The target is gamma-2-syntrophin-like, from Euteleostomi.

Target sequence (possibly a single domain): MCSWQGEMLCFTVDFALGFTCFDSKTKNVLWRFKFSQLKGSSDDGKTRVKLLFQNLDTKQIETKELEFQDLTVVLHCIHSFIAAKVASVDPVFIDSQSIARKHTYSH

Starting nanobody, numbered sequentially along the chain: EVQLVESGGGLVQAGGSLRLSCAASGSIFEYNIMGWYRQAPGKQRVVVASILSDGTARYSNSVKGRFTISRDNAKNTVYLQMNSLKPEDTAVYYCWLYNYQDDEYWGQGTQVTVSS

Here is the predicted structure of the unmutated complex.
């Protein structure tokens, strides 16, 4: 889990929970999205990143813009978690971990 | 929605080479896996090779050292260079894409026939 604490907002990235933004004072969750809901991202190369999440109910894209002092560290963390999630479903990797798969449905 | 179109299959002599291509179109998430499966007559479809969007490639043991997977992210195209082909490589080769959001897509397949 990676976590960034601001005066008003906290942002966390967790392998199991995905992306969470919550109020720094009340700790109330303002929004949360799974990794599977992230459809895209963009950043200004300085302090701001836009994360594009698909709402599971409406199927519409919700854009979350966040600002960080050290955006490079945040992006590295996000990309590392996404890469790990994607690698975990690689069918060649999965086959090397499983002896008993006769017909690999994930292929 | 994503569509995959394979090309490059055909008939080749044992020891020869073929290059397969697969172009992906549609809504493709930047963090994806592309790859190739194959299905020989009367056999189950099995994975041959995979490549992550960062270029990390993996191979089944049966093709290591003979096949090379590569990709062009700007064109959303994956390639399979098949060298030192053997009759047991004869199969329908299927392009495959995992689009991160638990979505996977398959091409229609391209026939590769390796004669002895």
């Amino acid at each position: 889990m990676c976590s960034w604490q601001g005066e008003m907002l906290c942002f966390t990235v967790d392998f199991a929970l995905g992306f969470t933004c919550f109020d720094s004072k009340t700790k109330n969750v303002l929004w949360r999205f799974k990794f599977s809901q992230l459809k895209g991202s963009s950043d200004d190369g300085k302090t701001r990143v836009k994360l594009l999440f698909q709402n599971l109910d409406t199927k519409q894209i919700e854009t979350k813009e966040l600002e960080f002092q050290d955006l490079t560290v945040v992006l590295h963390c996000i990309h590392s978690f996404i890469a790990a999630k994607v690698a975990s479903v690689d069918p060649v990797f999965i086959d090397s971990q499983s002896i008993a798969r006769k017909h690999t449905y994930s292929h | 929605e994503v569509q995959l179109v394979e090309s490059g299959g055909g008939l080749v002599q044992a020891g020869g080479s073929l290059r397969l291509s697969c172009a992906a179109s549609g809504s493709i998430f930047e963090y994806n896996i592309m790859g190739w499966y194959r299905q020989a007559p009367g056999k189950q479809r099995v994975v041959v090779a995979s490549i992550l969007s960062d270029g990390t490639a993996r191979y089944s043991n049966s093709v290591k050292g003979r096949f090379t997977i590569s990709r062009d992210n700007a064109k959303n195209t994956v390639y399979l260079q098949m060298n030192s082909l053997k009759p047991e490589d004869t199969a329908v080769y299927y392009c495959w894409l995992y689009n991160y959001q638990d979505d996977e897509y398959w091409g229609q397949g391209t026939q590769v026939t390796v004669s002895s």

All structures and binding changes here are predicted by computation, not observed in experiments.

## Round 1

The CDR3 edits Q101->D and E104->N are computed to be about neutral. Neither design can be placed reliably on the target, so there are no contacts to compare. The starting nanobody remains the template.

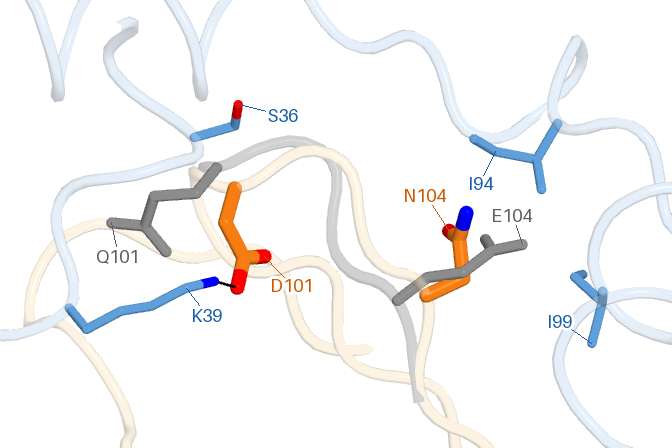
Q101->D and E104->N near target S36, K39, I94 and I99, with the old binder overlaid on the new pose (old side chains gray, new orange, target residues blue). In every panel, a dashed line is a polar contact in that particular model; the description keeps to bonds found in a majority of the models.

## Round 2

N99->M with D102->E, both in CDR3, is favored by the calculation and becomes the template. A credible binding pose emerges, in which E102 rests against target S36 and M99 has no lasting partner. Glutamate's extra reach may help, but the two edits cannot be separated.

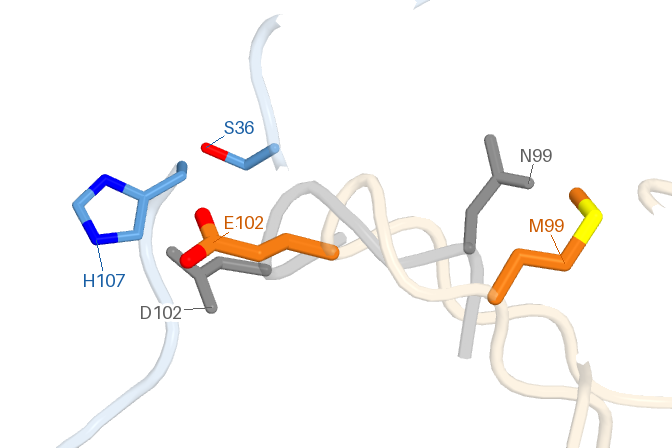
D102->E and N99->M with target S36 and H107.

## Round 3

Y31->L in CDR1 and R58->K in CDR2 leave the score essentially level, and the template stays. Leucine keeps tyrosine's contacts with target H79 and I82 but loses A83. Lysine still lies against target V92 and F93, without arginine's salt bridge to target D90. The pair appears to tolerate both losses.

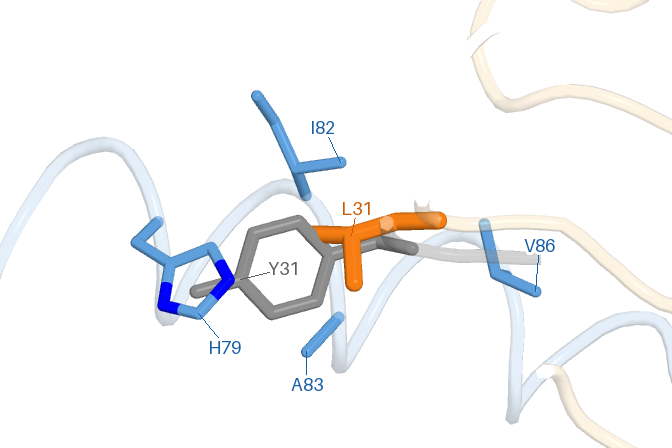
Y31->L with target H79, I82, A83 and V86.

## Round 4

F29->V in CDR1 plus M99->D in CDR3 is computed to be strongly favorable, and both carry forward. Valine gives up phenylalanine's contact with target I82, and D99 only grazes target V86.

Elsewhere, binder L52 meets target V86, and binder Q101 gains a hydrogen bond to the target L38 backbone, while binder Y100 stops packing against L38. The benefit may come from the loops settling differently.

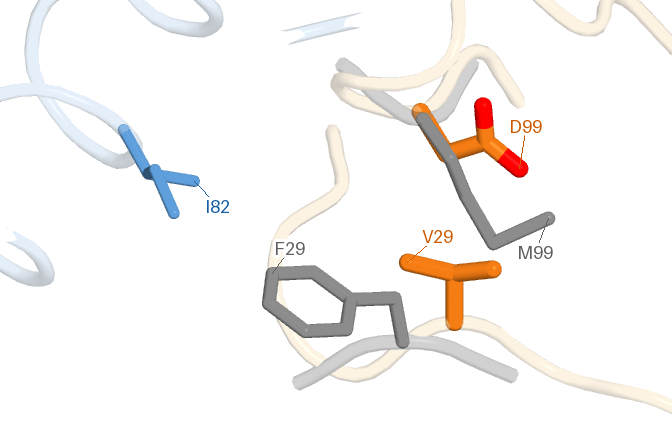
F29->V and M99->D with target I82.

## Round 5

The calculation heavily disfavors W96->V and Q101->H in CDR3, so both are dropped. The variant has no dependable pose. In the template, W96 covers target P91, while Q101 bonds to the target L38 backbone and leans on K39. Valine is probably too small for the first job, and histidine may misalign the bond.

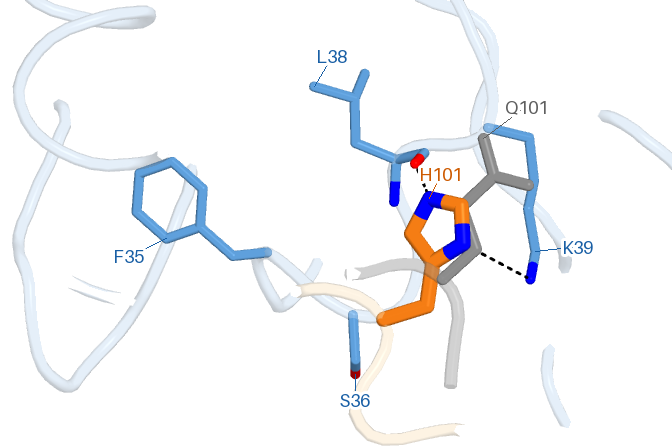
Q101->H with target F35, S36, L38 and K39.

## Round 6

I33->D in CDR1 with Y100->H in CDR3 is far inferior by the score and is discarded. The pose becomes uncertain. I33 sits against target V86 and D90, where aspartate would face a nonpolar group and a like charge. Histidine offers less surface than Y100, which touches target F35 and I82 and bonds to the L38 backbone.

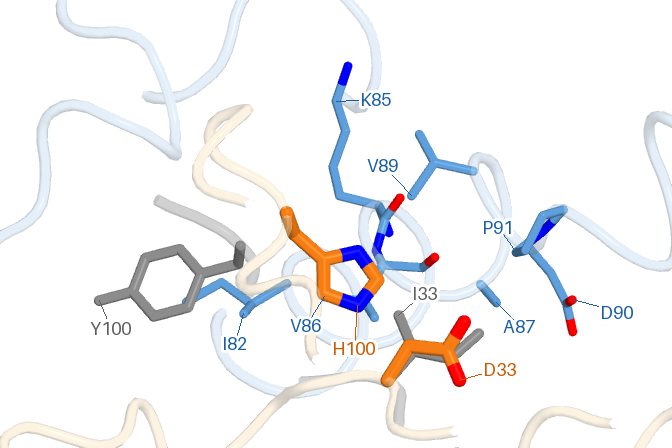
Y100->H and I33->D, overlaid on the template's pose, with target I82, V86 and D90.

## Round 7

S50->R in CDR2 and Y98->L in CDR3 are computed to be very unfavorable. The template stands, and the variant's placement is unresolved. S50 hydrogen-bonds to target D90, and arginine, despite its complementary charge, may be too bulky there. Leucine also removes the Y98 ring that lies against target V89.

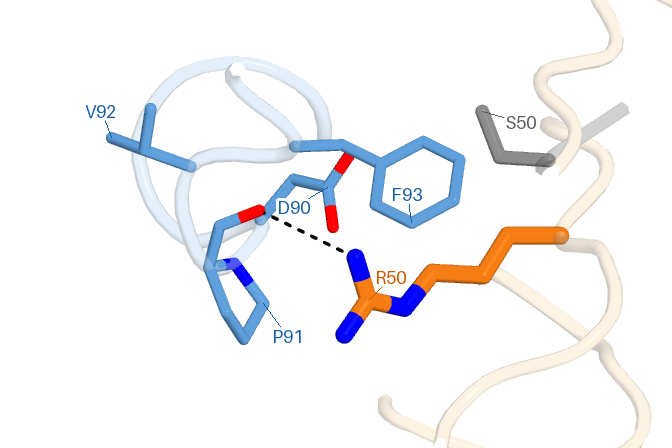
S50->R with target D90, P91, V92 and F93.

## Round 8

I33->R together with Y98->I is sharply disfavored by the calculation, and neither is kept. No trustworthy pose remains. Arginine may fit poorly in I33's place beside target V86, even with acidic D90 nearby, and isoleucine may not replace tyrosine's broad face at target V89.

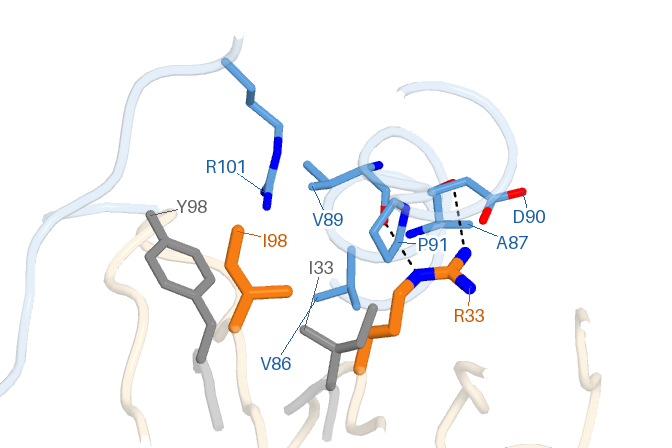
I33->R and Y98->I with target V86, V89 and D90.

## Round 9

By the score, I33->W with R58->V is much inferior, leaving the template unchanged. The binder's position is again unclear. Tryptophan could crowd target V86 and D90, while valine lacks the long chain that R58 lays along target V92 and F93.

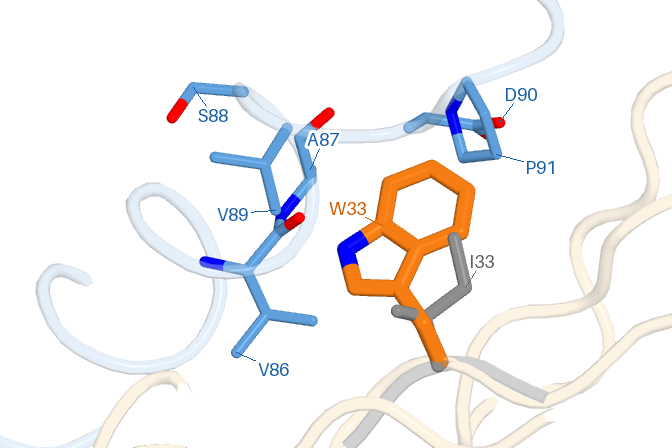
I33->W, overlaid on the template's pose, with target V86, V89 and D90.

## Round 10

E30->R in CDR1 with R58->K is superior by the score and gives a new template. Position 30 has no persistent partner before or after, and K58 touches target V92 and F93 as arginine does. The contacts do not explain the gain, and neither edit can claim it alone.

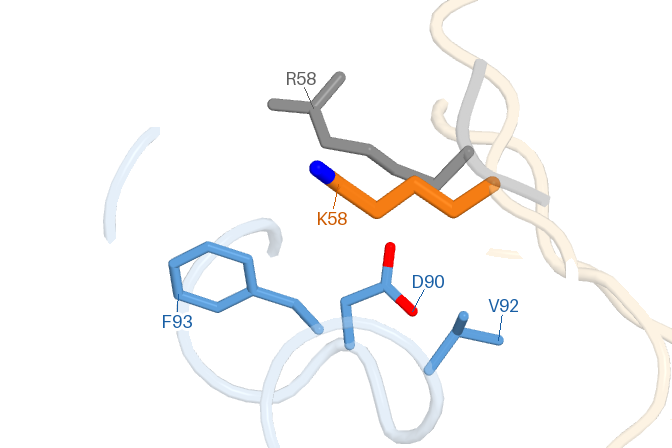
R58->K with target D90, V92 and F93.

## Round 11

Y31->L and S50->R are computed to be highly unfavorable and are set aside. The variant cannot be positioned with confidence. Y31 spans target H79, I82 and A83, but leucine is tolerated in round 3. Suspicion therefore falls more on S50->R, which replaces a compact hydrogen-bond partner of target D90.

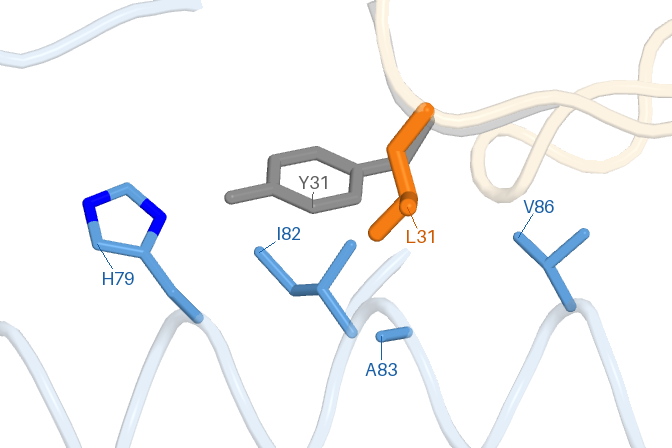
Y31->L, overlaid on the template's pose, with target H79, I82, A83 and V86.

## Round 12

The calculation disfavors Y59->K in CDR2 with E102->D, so the template holds. Either residue at 59 just brushes target V92. D102 keeps the contact with target S36 and adds a salt bridge to target K85. The contacts do not account for the decline, and an added charge pair evidently guarantees no predicted gain.

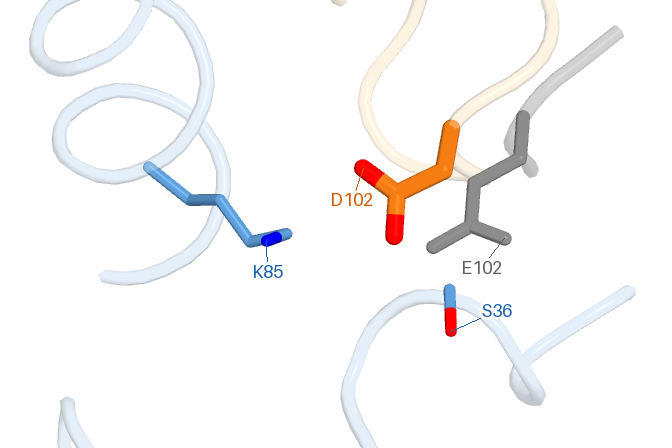
E102->D with target S36 and K85.

## Round 13

L52->I in CDR2 and Q101->R are far inferior by the score and are not retained. Leucine nestles against target V86 and A87, whereas isoleucine, branching nearer the backbone, only skims target D90. R101 loses glutamine's bond to the target L38 backbone and sits loosely by S36, L38 and K39, whose positive charge may repel it.

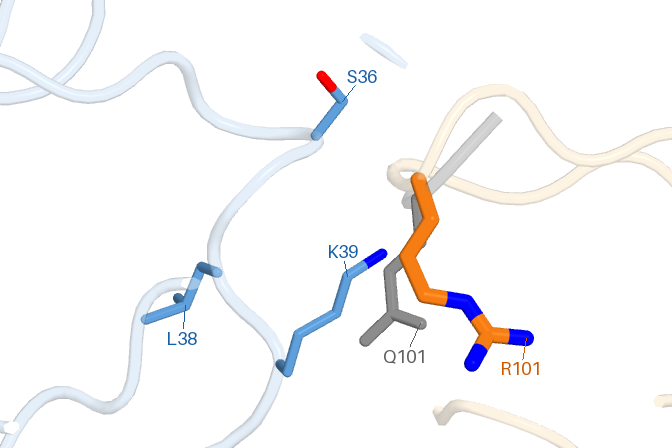
Q101->R with target S36, L38 and K39.

## Round 14

Y98->I plus Q101->H is computed to be strongly unfavorable and goes no further. No reliable pose is found. The edits alter both the ring against target V89 and the amide bonded to the target L38 backbone, and either change could be responsible.

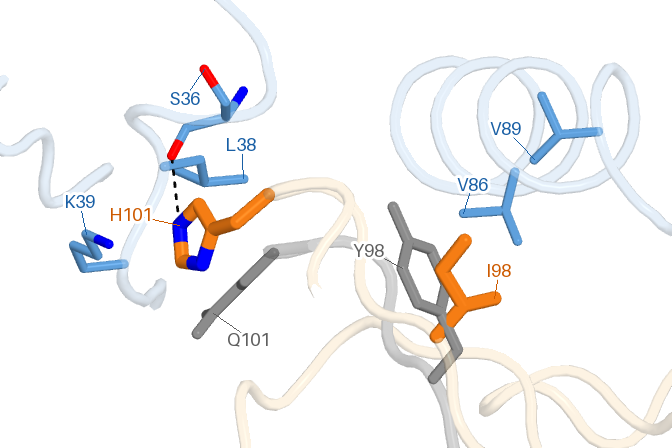
Q101->H and Y98->I with target L38, K39 and V89.

## Round 15

N32->E in CDR1 with Y100->M is heavily disfavored by the calculation, and the template stays. The pose is left undefined. N32 lies at the edge of target V86, a potentially awkward place for a charge. Methionine could supply some nonpolar contact with target F35 and I82, but lacks tyrosine's ring and hydroxyl.

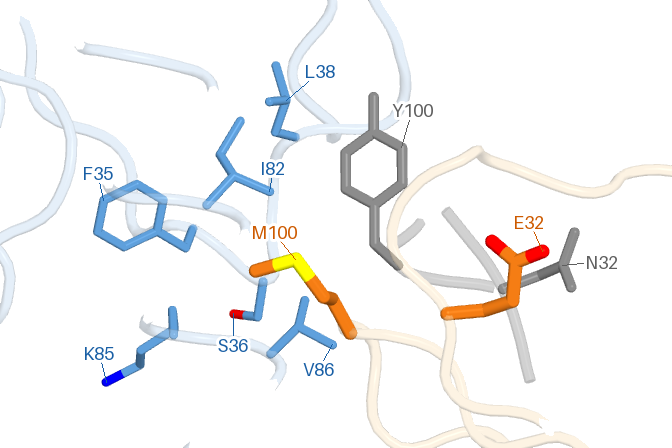
Y100->M and N32->E with target F35, L38, I82 and V86.

## Round 16

Y59->F and Y100->W prove much inferior by the score and are dropped. Position 59 remains marginal to target V92. Tryptophan extends over target F35, L38, I82 and V86 but loses the backbone hydrogen bond to L38, and binder K58 slips off target F93. The broader packing apparently fails to offset these losses.

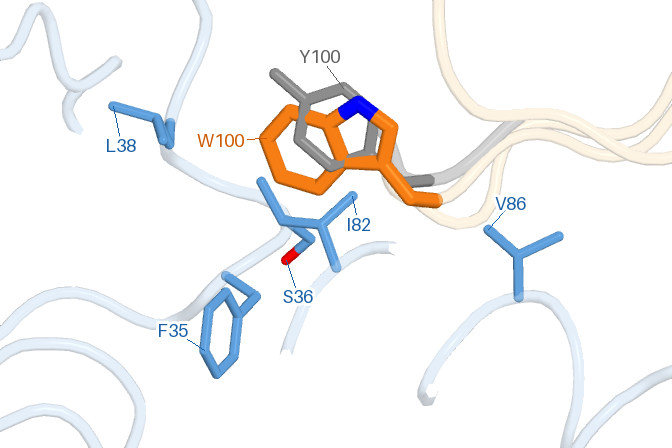
Y100->W with target F35, L38, I82 and V86.

## Round 17

Y31->G with K58->Q is computed to be very unfavorable, so neither carries forward. Glycine gives up tyrosine's coverage of target H79, I82 and A83, leaving faint contact with I82 and V86. Glutamine holds target V92 but loses F93. The binder shifts, plausibly because two separate supports shrink at once.

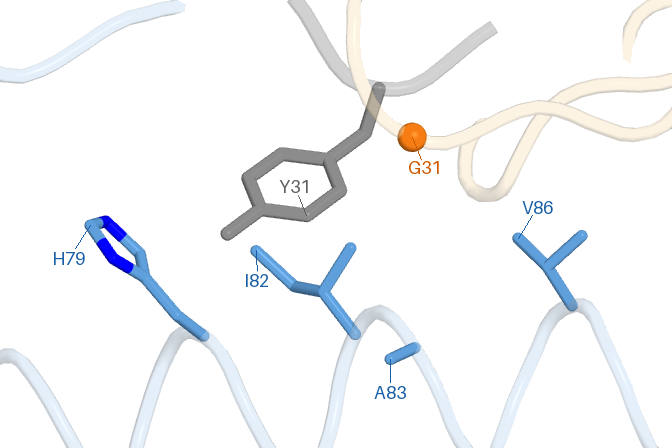
Y31->G with target H79, I82, A83 and V86.

## Round 18

The calculation strongly disfavors D99->V with Y100->W, and the template is kept. Placement becomes unreliable. D99 has little contact with target V86, so any role it has may be in shaping CDR3. Tryptophan may again disrupt the bond to the target L38 backbone.

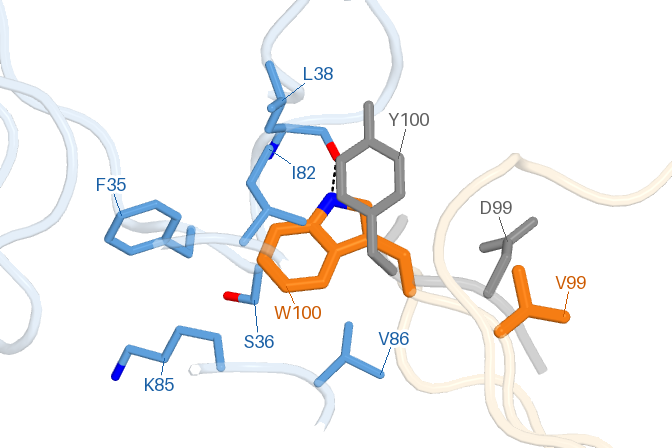
Y100->W and D99->V with target F35, L38, I82 and V86.

## Round 19

S50->N and K58->P are far inferior by the score and are discarded. No convincing pose results. Asparagine can donate a hydrogen bond but may not fit serine's space beside target D90. Proline lacks lysine's reach toward target V92 and F93 and could distort the binder's backbone.

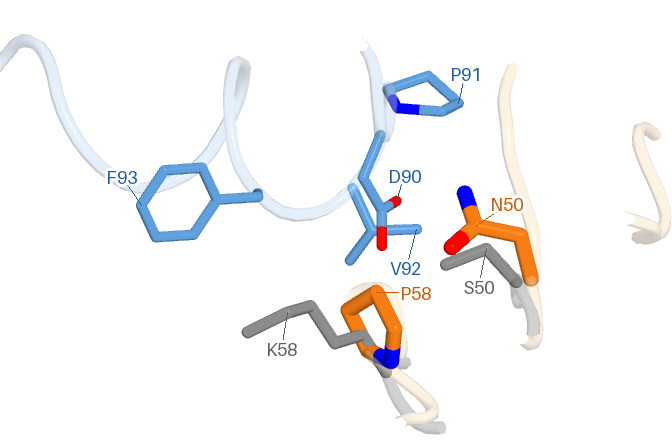
K58->P and S50->N, overlaid on the template's pose, with target D90, V92 and F93.

## Final design

The round 10 template is best overall, carrying F29->V, E30->R, R58->K, N99->D and D102->E. It is far superior to the start by the score, with moderate confidence in its predicted interface.

Final sequence: EVQLVESGGGLVQAGGSLRLSCAASGSIVRYNIMGWYRQAPGKQRVVVASILSDGTAKYSNSVKGRFTISRDNAKNTVYLQMNSLKPEDTAVYYCWLYDYQEDEYWGQGTQVTVSS

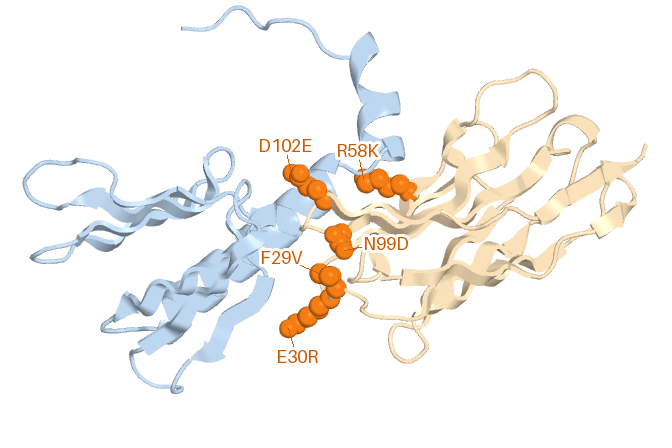
The final complex, with the target pale blue, the binder pale orange and side chains that differ from the start as orange spheres.

## What the target wants

The predictions favor close-fitting nonpolar and aromatic side chains along the target's helical surface from H79 to F93. Binder Y31 covers target H79, I82 and A83, with leucine tolerated in one pairing. Medium-sized aliphatic residues, binder I33 and L52, flank target V86. Binder Y98 meets target V89, while binder W96 and framework Y37 and V47 surround target P91. Target V92 and F93 suit a long side chain, lysine or arginine, at binder position 58.

The calculation also favors keeping the hydrogen-bonding groups: a small hydroxyl at binder S50 for target D90, and binder Y100 and Q101 for the target L38 backbone. Y100 also covers target F35 and I82, and binder E102 adjoins target S36.

Every round tests a pair of edits, so individual preferences are inferences. The predictions argue against charge or extra bulk at binder position 33, larger residues at 50, changed branching at 52, loss of the rings at 96 and 98, and replacing Y100 or Q101 once their hydrogen bonds are in place. Binder positions 29, 30 and 99 end up with little direct contact yet feature in favored pairs, so the predictions also support exploring residues beside the interface.